# Antibody contacts with the tyrosine loop of a DUF3791 domain-containing protein

A tyrosine exposed on a short loop between helical segments is the most distinctive feature of this site. The target is a DUF3791 domain-containing protein from Adlercreutzia, and the binder is an antibody Fv made of a heavy (VH) and a light (VL) variable domain. All structures and binding effects described here are computed, not measured.

Target sequence: MIDAPISPDILEETLKRNQDTEIVTLLAERLNIDAEEALRIYYSSRLAEQINEGAYGIQYMDPVYLVEDLLENEPEVAARPM

Starting VH and VL: VH: EVQLQQPGPVLVKPGASVRMSCKASGYTSTNQLMNWVKQSHGKSLEWIGIIDFGREYTKYNQKFKGKATLTVDTSSSTAYMELNSLTSEDSAVYYCTRIFYGFRGLIVDAYWGQGTSVTVSS VL: DVVLTQTPLSLPVNIGDQASISCKSTKSSNELSGIDFLDWYLQKPGQSPQLLIYLASNLESGVPDRFSGSGSGTDFTLKISRVEAEDLGVYYCFQGTDDPTFGSGTKLEIK

The predicted pose of the binder on its target:
């Protein structure tokens, strides 16, 4: 039973974590890699830091757009380290 | 080029509501966020809130919860803000603004409407 | 709640002077990321605000190089090496995080 109002802070955190999950899923699909590697790539990115801070409303943006932007703007993160 | 069109000045009576528009043009990205900002005469800028055209999620500055309501019409690329229960303290210029953020390049760009002046008078 | 305090509130100058404006935040935006989500706007008389500097130190396209931004964490500075008449107006810092906040404003005006 969900009758109590959801705290604004809890809602915001939930939106950010949902965004994280969607991006990792899309990265795994886009790069044809498993979830563990996609997770590693994502949490090494500047995008993950920006979502955590809610930079300019990024937590509300379409995750498809964010993955495309990450791959275009952070190509070094998507490349495997030596 | 992004353009944000806002209506001209409005005069309203205390206790009434006003709904103002912000029509966006010249932009085709699916990343469509709209911020609203209040500027009282001779005072600083205050962030009111943000709304996403795509998912229609909103966040309000706590100071403006219950006062302002943000909505969008995605078919016309228009954002709306409604202010209720107007008092003289609501007399201000209200801007809509879009702030774009490029993540790898760490690039920020911002587009502002010309503002809608709201005057609340008895 | 995040508060951005600017000093001075009013800065009278002569054309050609150097100007320096401070912005102090009650909360850092870079504790986890190292990225300062702090921008500077200029609002000239009768106009909407315009972006000058983004992410603490980056000049927006078309902004003259006499403008510079510096600082990190909670303390930021905007400098104008040689003030020109077109630089007059009110300067605002802005923190573009999940608690978006404008500074108190600094009016740059002729002595």
């Amino acid at each position: 039973m969900i009758d109590a109002p959801i705290s604004p802070d809890i809602l915001e955190e939930t939106l950010k974590r949902n965004q994280d999950t969607e991006i990792v899923t899309l990265l795994a699909e886009r790069l044809n890699i498993d979830a563990e590697e996609a997770l590693r790539i994502y949490y090494s990115s500047r995008l993950a830091e920006q979502i955590n801070e809610g930079a300019y409303g990024i937590q509300y943006m379409d995750p498809v757009y964010l993955v495309e932007d990450l791959l275009e703007n952070e190509p070094e993160v998507a490349a495997r380290p030596m | 080029e992004v353009q944000l069109q806002q209506p001209g000045p409005v005069l309203v009576k205390p206790g009434a509501s006003v709904r103002m528009s912000c029509k966006a043009s010249g932009y085709t990205s699916t990343n469509q966020l709209m911020n609203w900002v209040k500027q009282s005469h001779g005072k600083s800028l205050e962030w009111i809130g943000i709304i996403d055209f795509g998912r229609e999620y909103t966040k309000y500055n706590q100071k403006f919860k219950g006062k302002a309501t943000l909505t969008v019409d995605t078919s016309s690329s228009t954002a709306y803000m409604e202010l209720n229960s107007l008092t003289s303290e609501d007399s201000a210029v209200y801007y809509c603004t879009r702030i774009f953020y490029g993540f790898r390049g760490l690039i920020v760009d911002a587009y502002w409407g010309q503002g809608t002046s709201v005057t609340v008078s008895s | 709640d995040v508060v951005l305090t600017q000093t001075p509130l009013s800065l009278p100058v002569n054309i050609g002077d150097q100007a320096s404006i401070s912005c102090k935040s009650t909360k850092s935006s870079n504790e986890l990321s190292g990225i300062d989500f702090l921008d500077w706007y200029l609002q000239k008389p009768g106009q909407s605000p315009q972006l000058l500097i983004y992410l603490a130190s980056n000049l927006e396209s078309g902004v003259p190089d006499r403008f510079s931004g510096s600082g990190s964490g909670t303390d930021f500075t905007l400098k104008i090496s040689r003030v020109e008449a077109e630089d007059l107006g009110v300067y605002y810092c802005f923190q573009g995080t999940d608690d978006p906040t404008f500074g108190s404003g600094t009016k740059l005006e002729i002595k």

Residues are numbered sequentially along each chain. The loop tyrosine is target Y56. In the starting model, both antibody chains surround it: VH I99, Y101 and V108 and VL F37, D39, L55 and F94 all pack against it. Nearby, target Y60 and M61 offer more hydrophobic surface, while E12, K16, E22, E53, D69 and E74 supply charge. Each step below is compared with the best design so far.

## The light chain beside Y56

The opening step combines G to N at position 102 and G to R at position 105, both in CDR-H3 of VH, with E to Y at position 31 in CDR-L1 of VL. The set is predicted to be strongly deleterious. Before the change, VH G102 and G105 only graze target D69 and N73, and VL E31 has no steady partner. Afterwards the model finds no clear placement for the antibody, so the contacts cannot say which mutation is responsible.

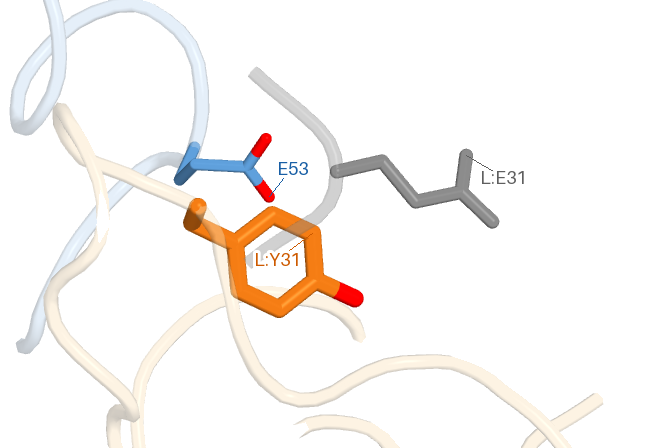
Close-up of VL E31Y laid onto the earlier design's pose, with the old side chain gray, the new one orange and target E53 blue. Throughout, dashed lines are the polar contacts of just the one model drawn; the description keeps to bonds found in a majority of the models.

Next comes a single mutation, G to A at position 96 in CDR-L3 of VL. It is expected to reduce affinity greatly. G96 shares a backbone-to-backbone hydrogen bond with target Y56, and with alanine the model loses a dependable pose. The added methyl group may be too bulky for this close approach.

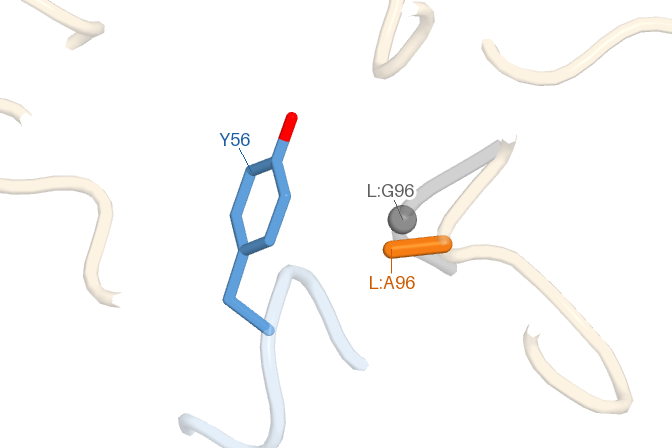
Close-up of VL G96A laid onto the earlier design's pose, with target Y56.

## CDR-H3 and the Q50 helix

This step changes VH F to A at position 103 and G to S at position 105, along with VL T to Q at position 97. Together they are predicted to be neutral. F103 packs on target L47, I58, L66 and D69; A103 loses that packing, but its backbone still hydrogen-bonds to Q50 and now also to D69. S105 finds no steady contact, Q97 touches the target only lightly, and VL F37 no longer packs on Y56. The backbone bonds may offset some of the lost hydrophobic contact.

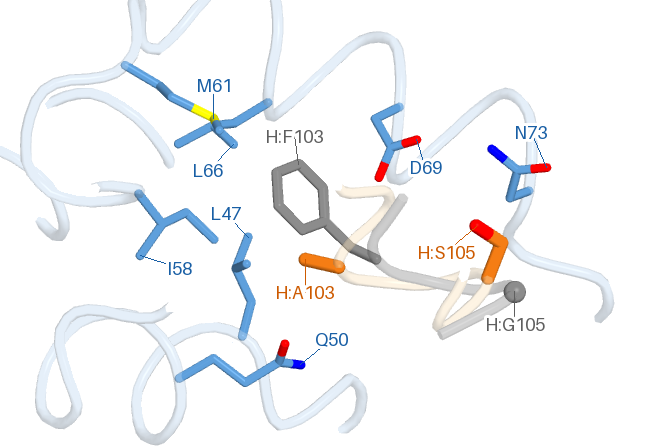
Close-up of VH F103A and G105S, with target L47, Q50, I58, M61, L66, D69 and N73.

VH N to S at position 31 and Y to F at position 101 are now joined by VL F to Y at position 37. This combination is expected to enhance affinity, and it becomes the best design so far. S31 gives up the packing of N31 on target M61 and Y65. F101 loses the tyrosine's side-chain hydrogen bond to Q50, though its backbone now bonds there and its ring stays on Y56. VL Y37 keeps its contacts with E53, A55 and Y56 and adds Q50, while VH F100 newly reaches Y56, I58 and M61. A tyrosine suits this mixed polar and aromatic patch, but the gain cannot be assigned to one mutation.

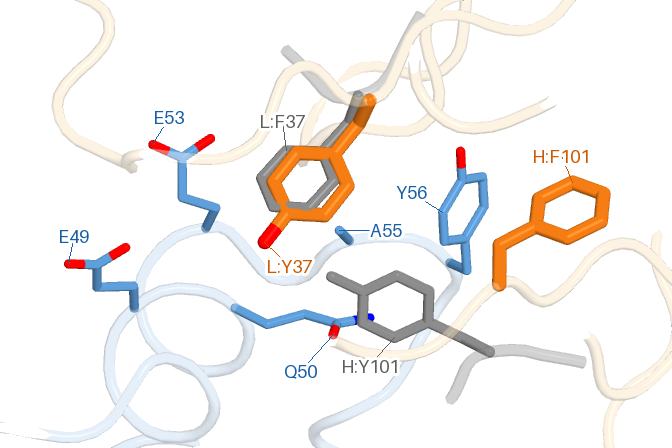
Close-up of VL F37Y and VH Y101F, with target E49, Q50, E53, A55 and Y56.

The following step takes VH F to L at position 103, VL K to D at position 27 and VL Y to D at position 37. It is predicted to weaken binding severely, and the best design stays as it was. No clear pose survives. K27 had no steady contact, whereas F103 packed on target R46, L47, N73 and E74, and Y37 lay against E53 and Y56. An aspartate at 37 would replace an aromatic ring with a negative charge near acidic E53, a plausible contributor to the loss.

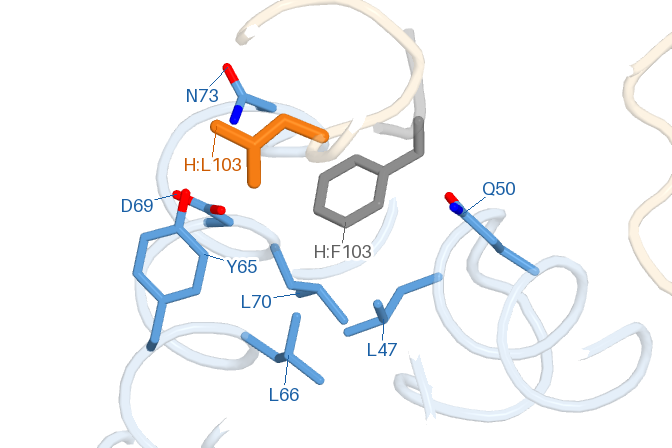
Close-up of VH F103L laid onto the earlier design's pose, with target L47, Q50, Y65, L66, D69, L70 and N73.

Three CDR-H3 positions then change at once in VH: I to Y at position 99, F to L at position 101 and F to Y at position 103. The set is expected to hurt. Y99 still packs on target Y56, and L101 packs on Y56 and I58 but loses its backbone bond to Q50. Y103 keeps only N73, and F100 drops its contacts with Y56, I58 and M61. The overall loss of hydrophobic contact probably matters more than any single swap that can be identified here.

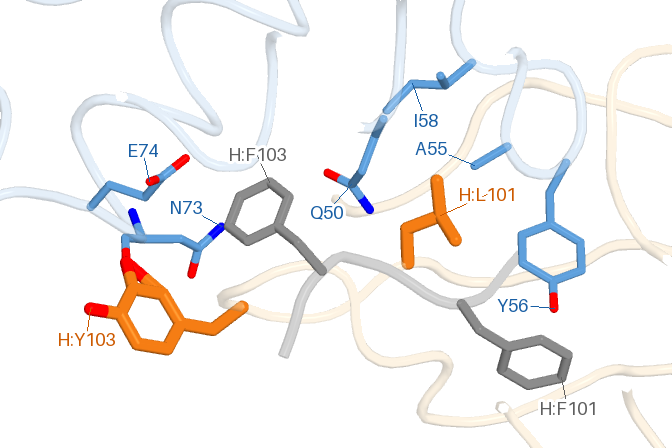
Close-up of VH F103Y and F101L, with the old binder laid onto the new pose and target Q50, A55, Y56, I58, N73 and E74.

## CDR-H2, Y60 and the neighboring loops

In VH, I to T at position 50, Y to F at position 57 and F to A at position 101 are tried together. They are predicted to be deleterious. T50 loses the packing of I50 on target Y60; F57 keeps Y60 but leaves L15; A101 still touches Y56 without the backbone bond to Q50. New VL hydrogen bonds, from Y37 to E53 and D98 to Q59, do not make up the difference. Smaller side chains at 50 and 101 likely leave less hydrophobic contact.

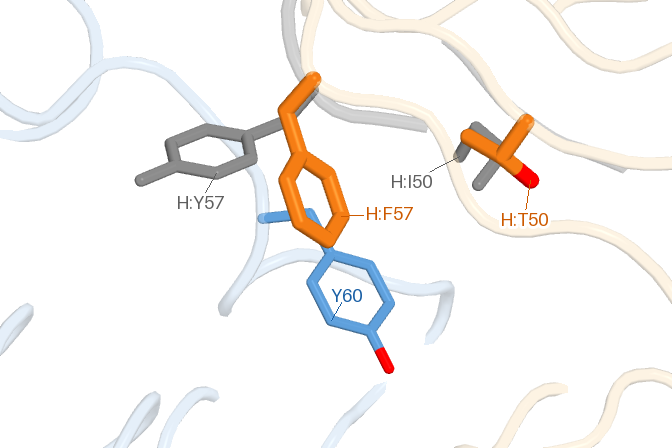
Close-up of VH Y57F and I50T, with the old binder laid onto the new pose and target Y60.

Another group pairs VH F to L at position 101 and V to F at position 108 with VL L to F at position 38. Little change in affinity is expected. L101 stays on target Y56 but loses the backbone bond to Q50, while F108 gains packing on Y56, which V108 lacked in this design. F38 grazes Y56 much as L38 did, and F100 leaves Y56 and I58. The new aromatic contact at 108 may balance the losses.

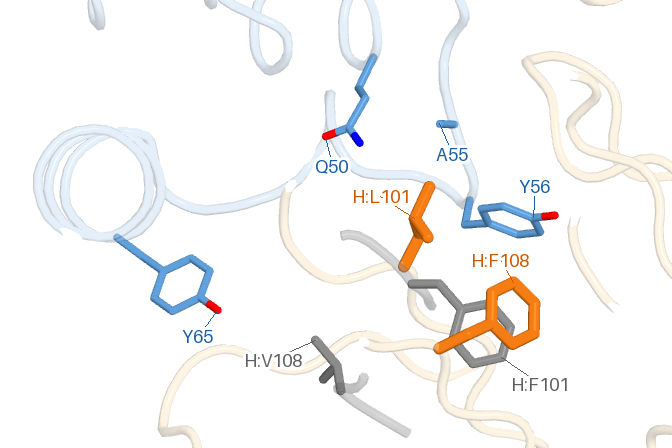
Close-up of VH F101L and V108F, with target Q50, A55, Y56 and Y65.

Next, VH R to K at position 55 and I to L at position 99 accompany VL D to G at position 98. The combination is predicted to weaken binding. K55 gains a salt bridge with target E22 and packs on P63, but L99 loses Y56. G98 keeps a backbone bond to the loop, now at G54, yet cannot form the salt bridge that D98 makes with K16. Losing that charge pairing is a likely part of the cost.

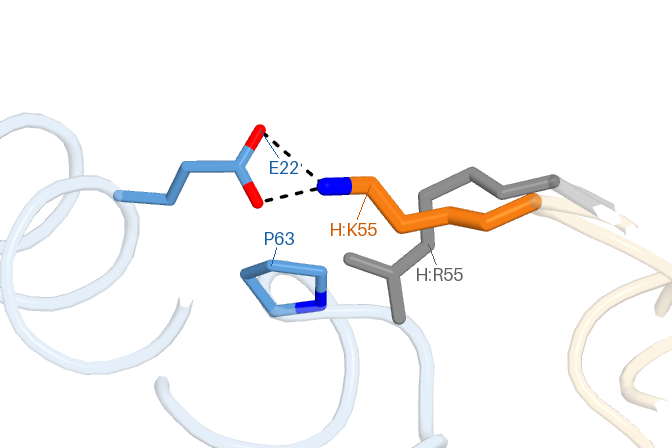
Close-up of VH R55K, with the old binder laid onto the new pose and target E22 and P63.

The next VH set is D to E at position 52, Y to V at position 57 and G to N at position 102. It is expected to help, and it is carried forward as the best design so far. Taken alone, the direct contacts look unpromising: E52 leaves target Y60 and sits near like-charged D62, V57 keeps Y60 but loses L15, and N102 has no steady partner. Around them, S31 now hydrogen-bonds to the backbone of D62 and packs on Y65, and R55 bonds to the backbone of M61. These polar contacts may contribute, but the model does not isolate a cause.

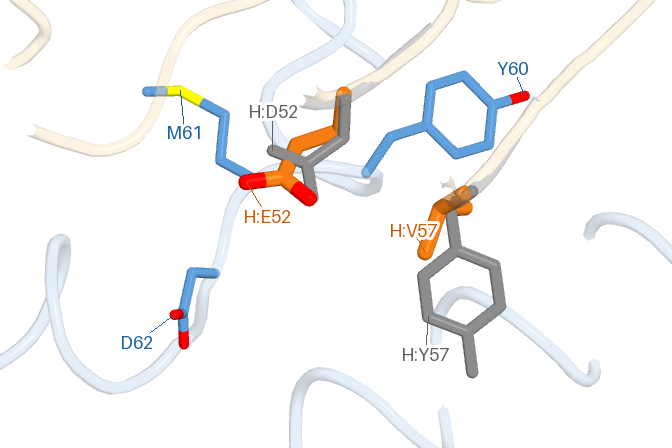
Close-up of VH Y57V and D52E, with the old binder laid onto the new pose and target Y60, M61 and D62.

## From the E53 edge to Y60

A lone VL mutation, T to D at position 97 in CDR-L3, is tested here. It is predicted to be neutral. Both residues only skim target E53 and G54, so a side chain with so little contact probably has little influence; VH R55 also stops packing on D62.

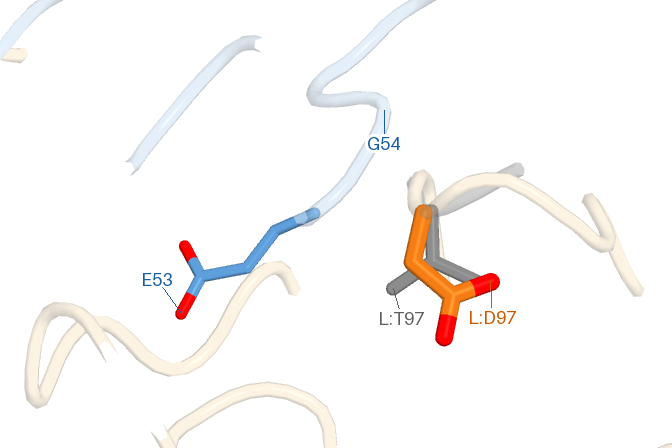
Close-up of VL T97D, with target E53 and G54.

VH then takes L to H at position 33, K to R at position 59 and F to Y at position 100. This is expected to reduce affinity greatly. H33 hydrogen-bonds to the backbone of target Y56 but gives up the packing of L33 on Y60 and M61. R59 preserves the salt bridge with E12 while losing Y60, and position 100 has no steady contact either way. Polar histidine may suit this hydrophobic patch poorly, though the contacts do not fully explain so large a drop.

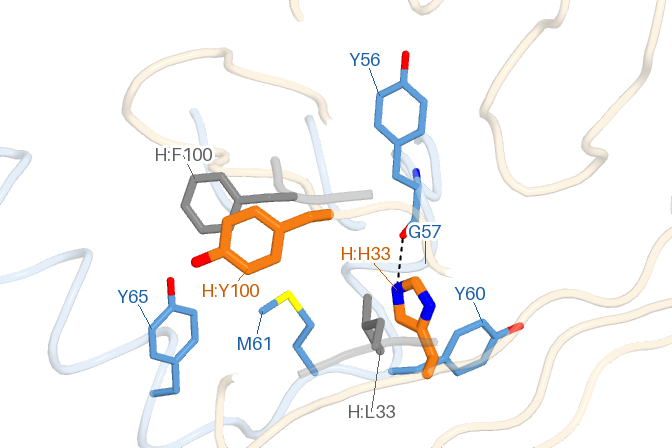
Close-up of VH L33H and F100Y, with target Y56, G57, Y60, M61 and Y65.

## From K16 to the L47 helix

Here VH I to M at position 50 is combined with VL D to L at position 39 and D to H at position 98. The group is predicted to be strongly deleterious, with no clear pose remaining. Before the change, I50 packs on target Y60, D39 hydrogen-bonds to Y56, and D98 forms a salt bridge with K16. Leucine cannot replace that side-chain hydrogen bond, and histidine lacks aspartate's negative charge, so both VL changes are plausible contributors.

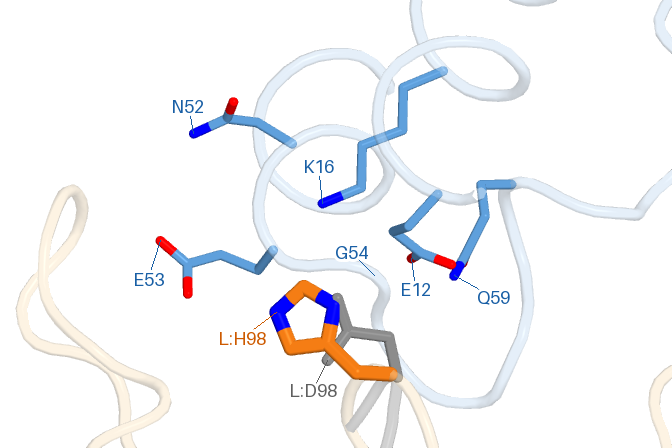
Close-up of VL D98H, with target E12, K16, N52, E53, G54 and Q59.

A single VH mutation follows, F to R at position 103. It is predicted to strengthen binding, and the result becomes the best design so far. F103 packed on target L47, I58, L66 and D69, with a backbone bond to Q50. R103 still packs on L47 and I58, hydrogen-bonds to Q50 through its side chain, and forms salt bridges with D69 and E74. Its positive charge is well matched to those two acids, a likely reason for the gain.

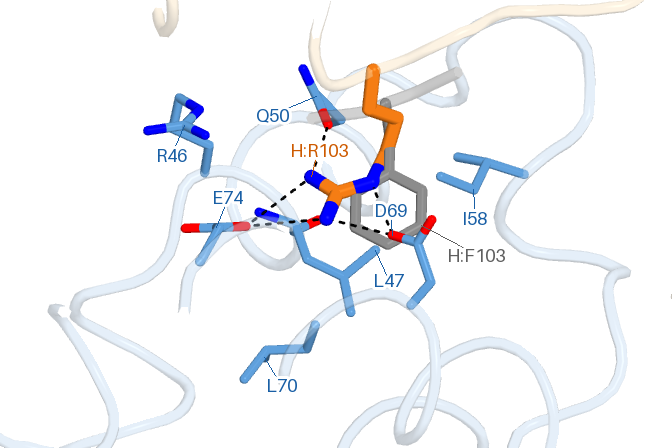
Close-up of VH F103R, with target R46, L47, Q50, I58, D69, L70 and E74.

From that design, VH S to M at position 31 and R to F at position 103 are combined with VL L to H at position 32. The set is expected to hurt. M31 loses the hydrogen bond to the backbone of target D62 and the packing on Y65. F103 regains L66 but forfeits both salt bridges, and H32 only skims N52 and E53, where L32 packed. Loss of the charge pairing at 103 probably contributes, though the other two changes may too.

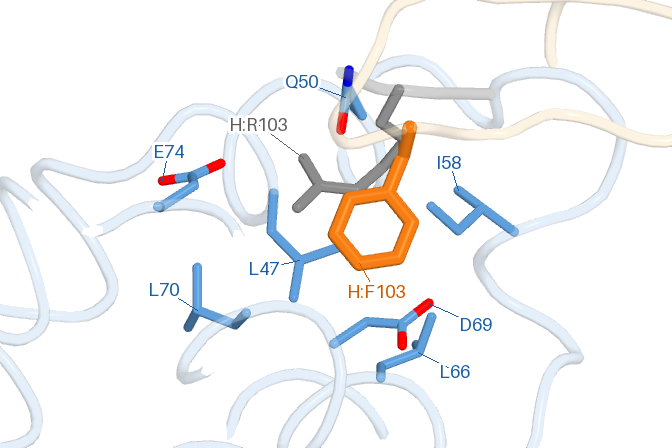
Close-up of VH R103F, with target L47, Q50, I58, L66, D69, L70 and E74.

The best design overall is therefore the one carrying R103, predicted to bind far better than the start, with moderate confidence in its modelled interface.

Final VH and VL: VH: EVQLQQPGPVLVKPGASVRMSCKASGYTSTSQLMNWVKQSHGKSLEWIGIIEFGREVTKYNQKFKGKATLTVDTSSSTAYMELNSLTSEDSAVYYCTRIFFNRRGLIVDAYWGQGTSVTVSS VL: DVVLTQTPLSLPVNIGDQASISCKSTKSSNELSGIDYLDWYLQKPGQSPQLLIYLASNLESGVPDRFSGSGSGTDFTLKISRVEAEDLGVYYCFQGTDDPTFGSGTKLEIK

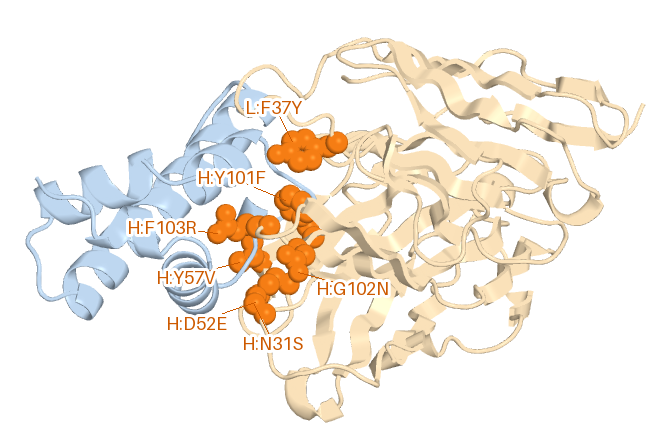
The whole final complex, with the target pale blue, the binder pale orange and the side chains that differ from the start shown as orange spheres.

## What this target wants from a binder

The predictions favor an aromatic and hydrophobic enclosure around target Y56, built from VH I99, F101 and V108 and VL Y37, L55 and F94. VL D39 adds a hydrogen bond, and VL G96 needs to stay small. Beside it, VH L33 and I50 call for hydrophobic side chains against Y60; polar replacements appear only in losing groups.

Charge should be matched by location. The clearest case is VH 103, where arginine alone improves on phenylalanine by meeting D69 and E74. An acid at VL 98 faces K16, and both replacements there fall in losing groups. VH K59 and R55 pair with E12 and E22.

The predictions advise against bulk at VL 96 and, less certainly, a negative charge at VL 37 near E53. VL 97 appears tolerant. S31, E52, V57, F101, N102 and Y37 arrived in winning groups, so their individual value remains open; N102 also appeared in a losing one.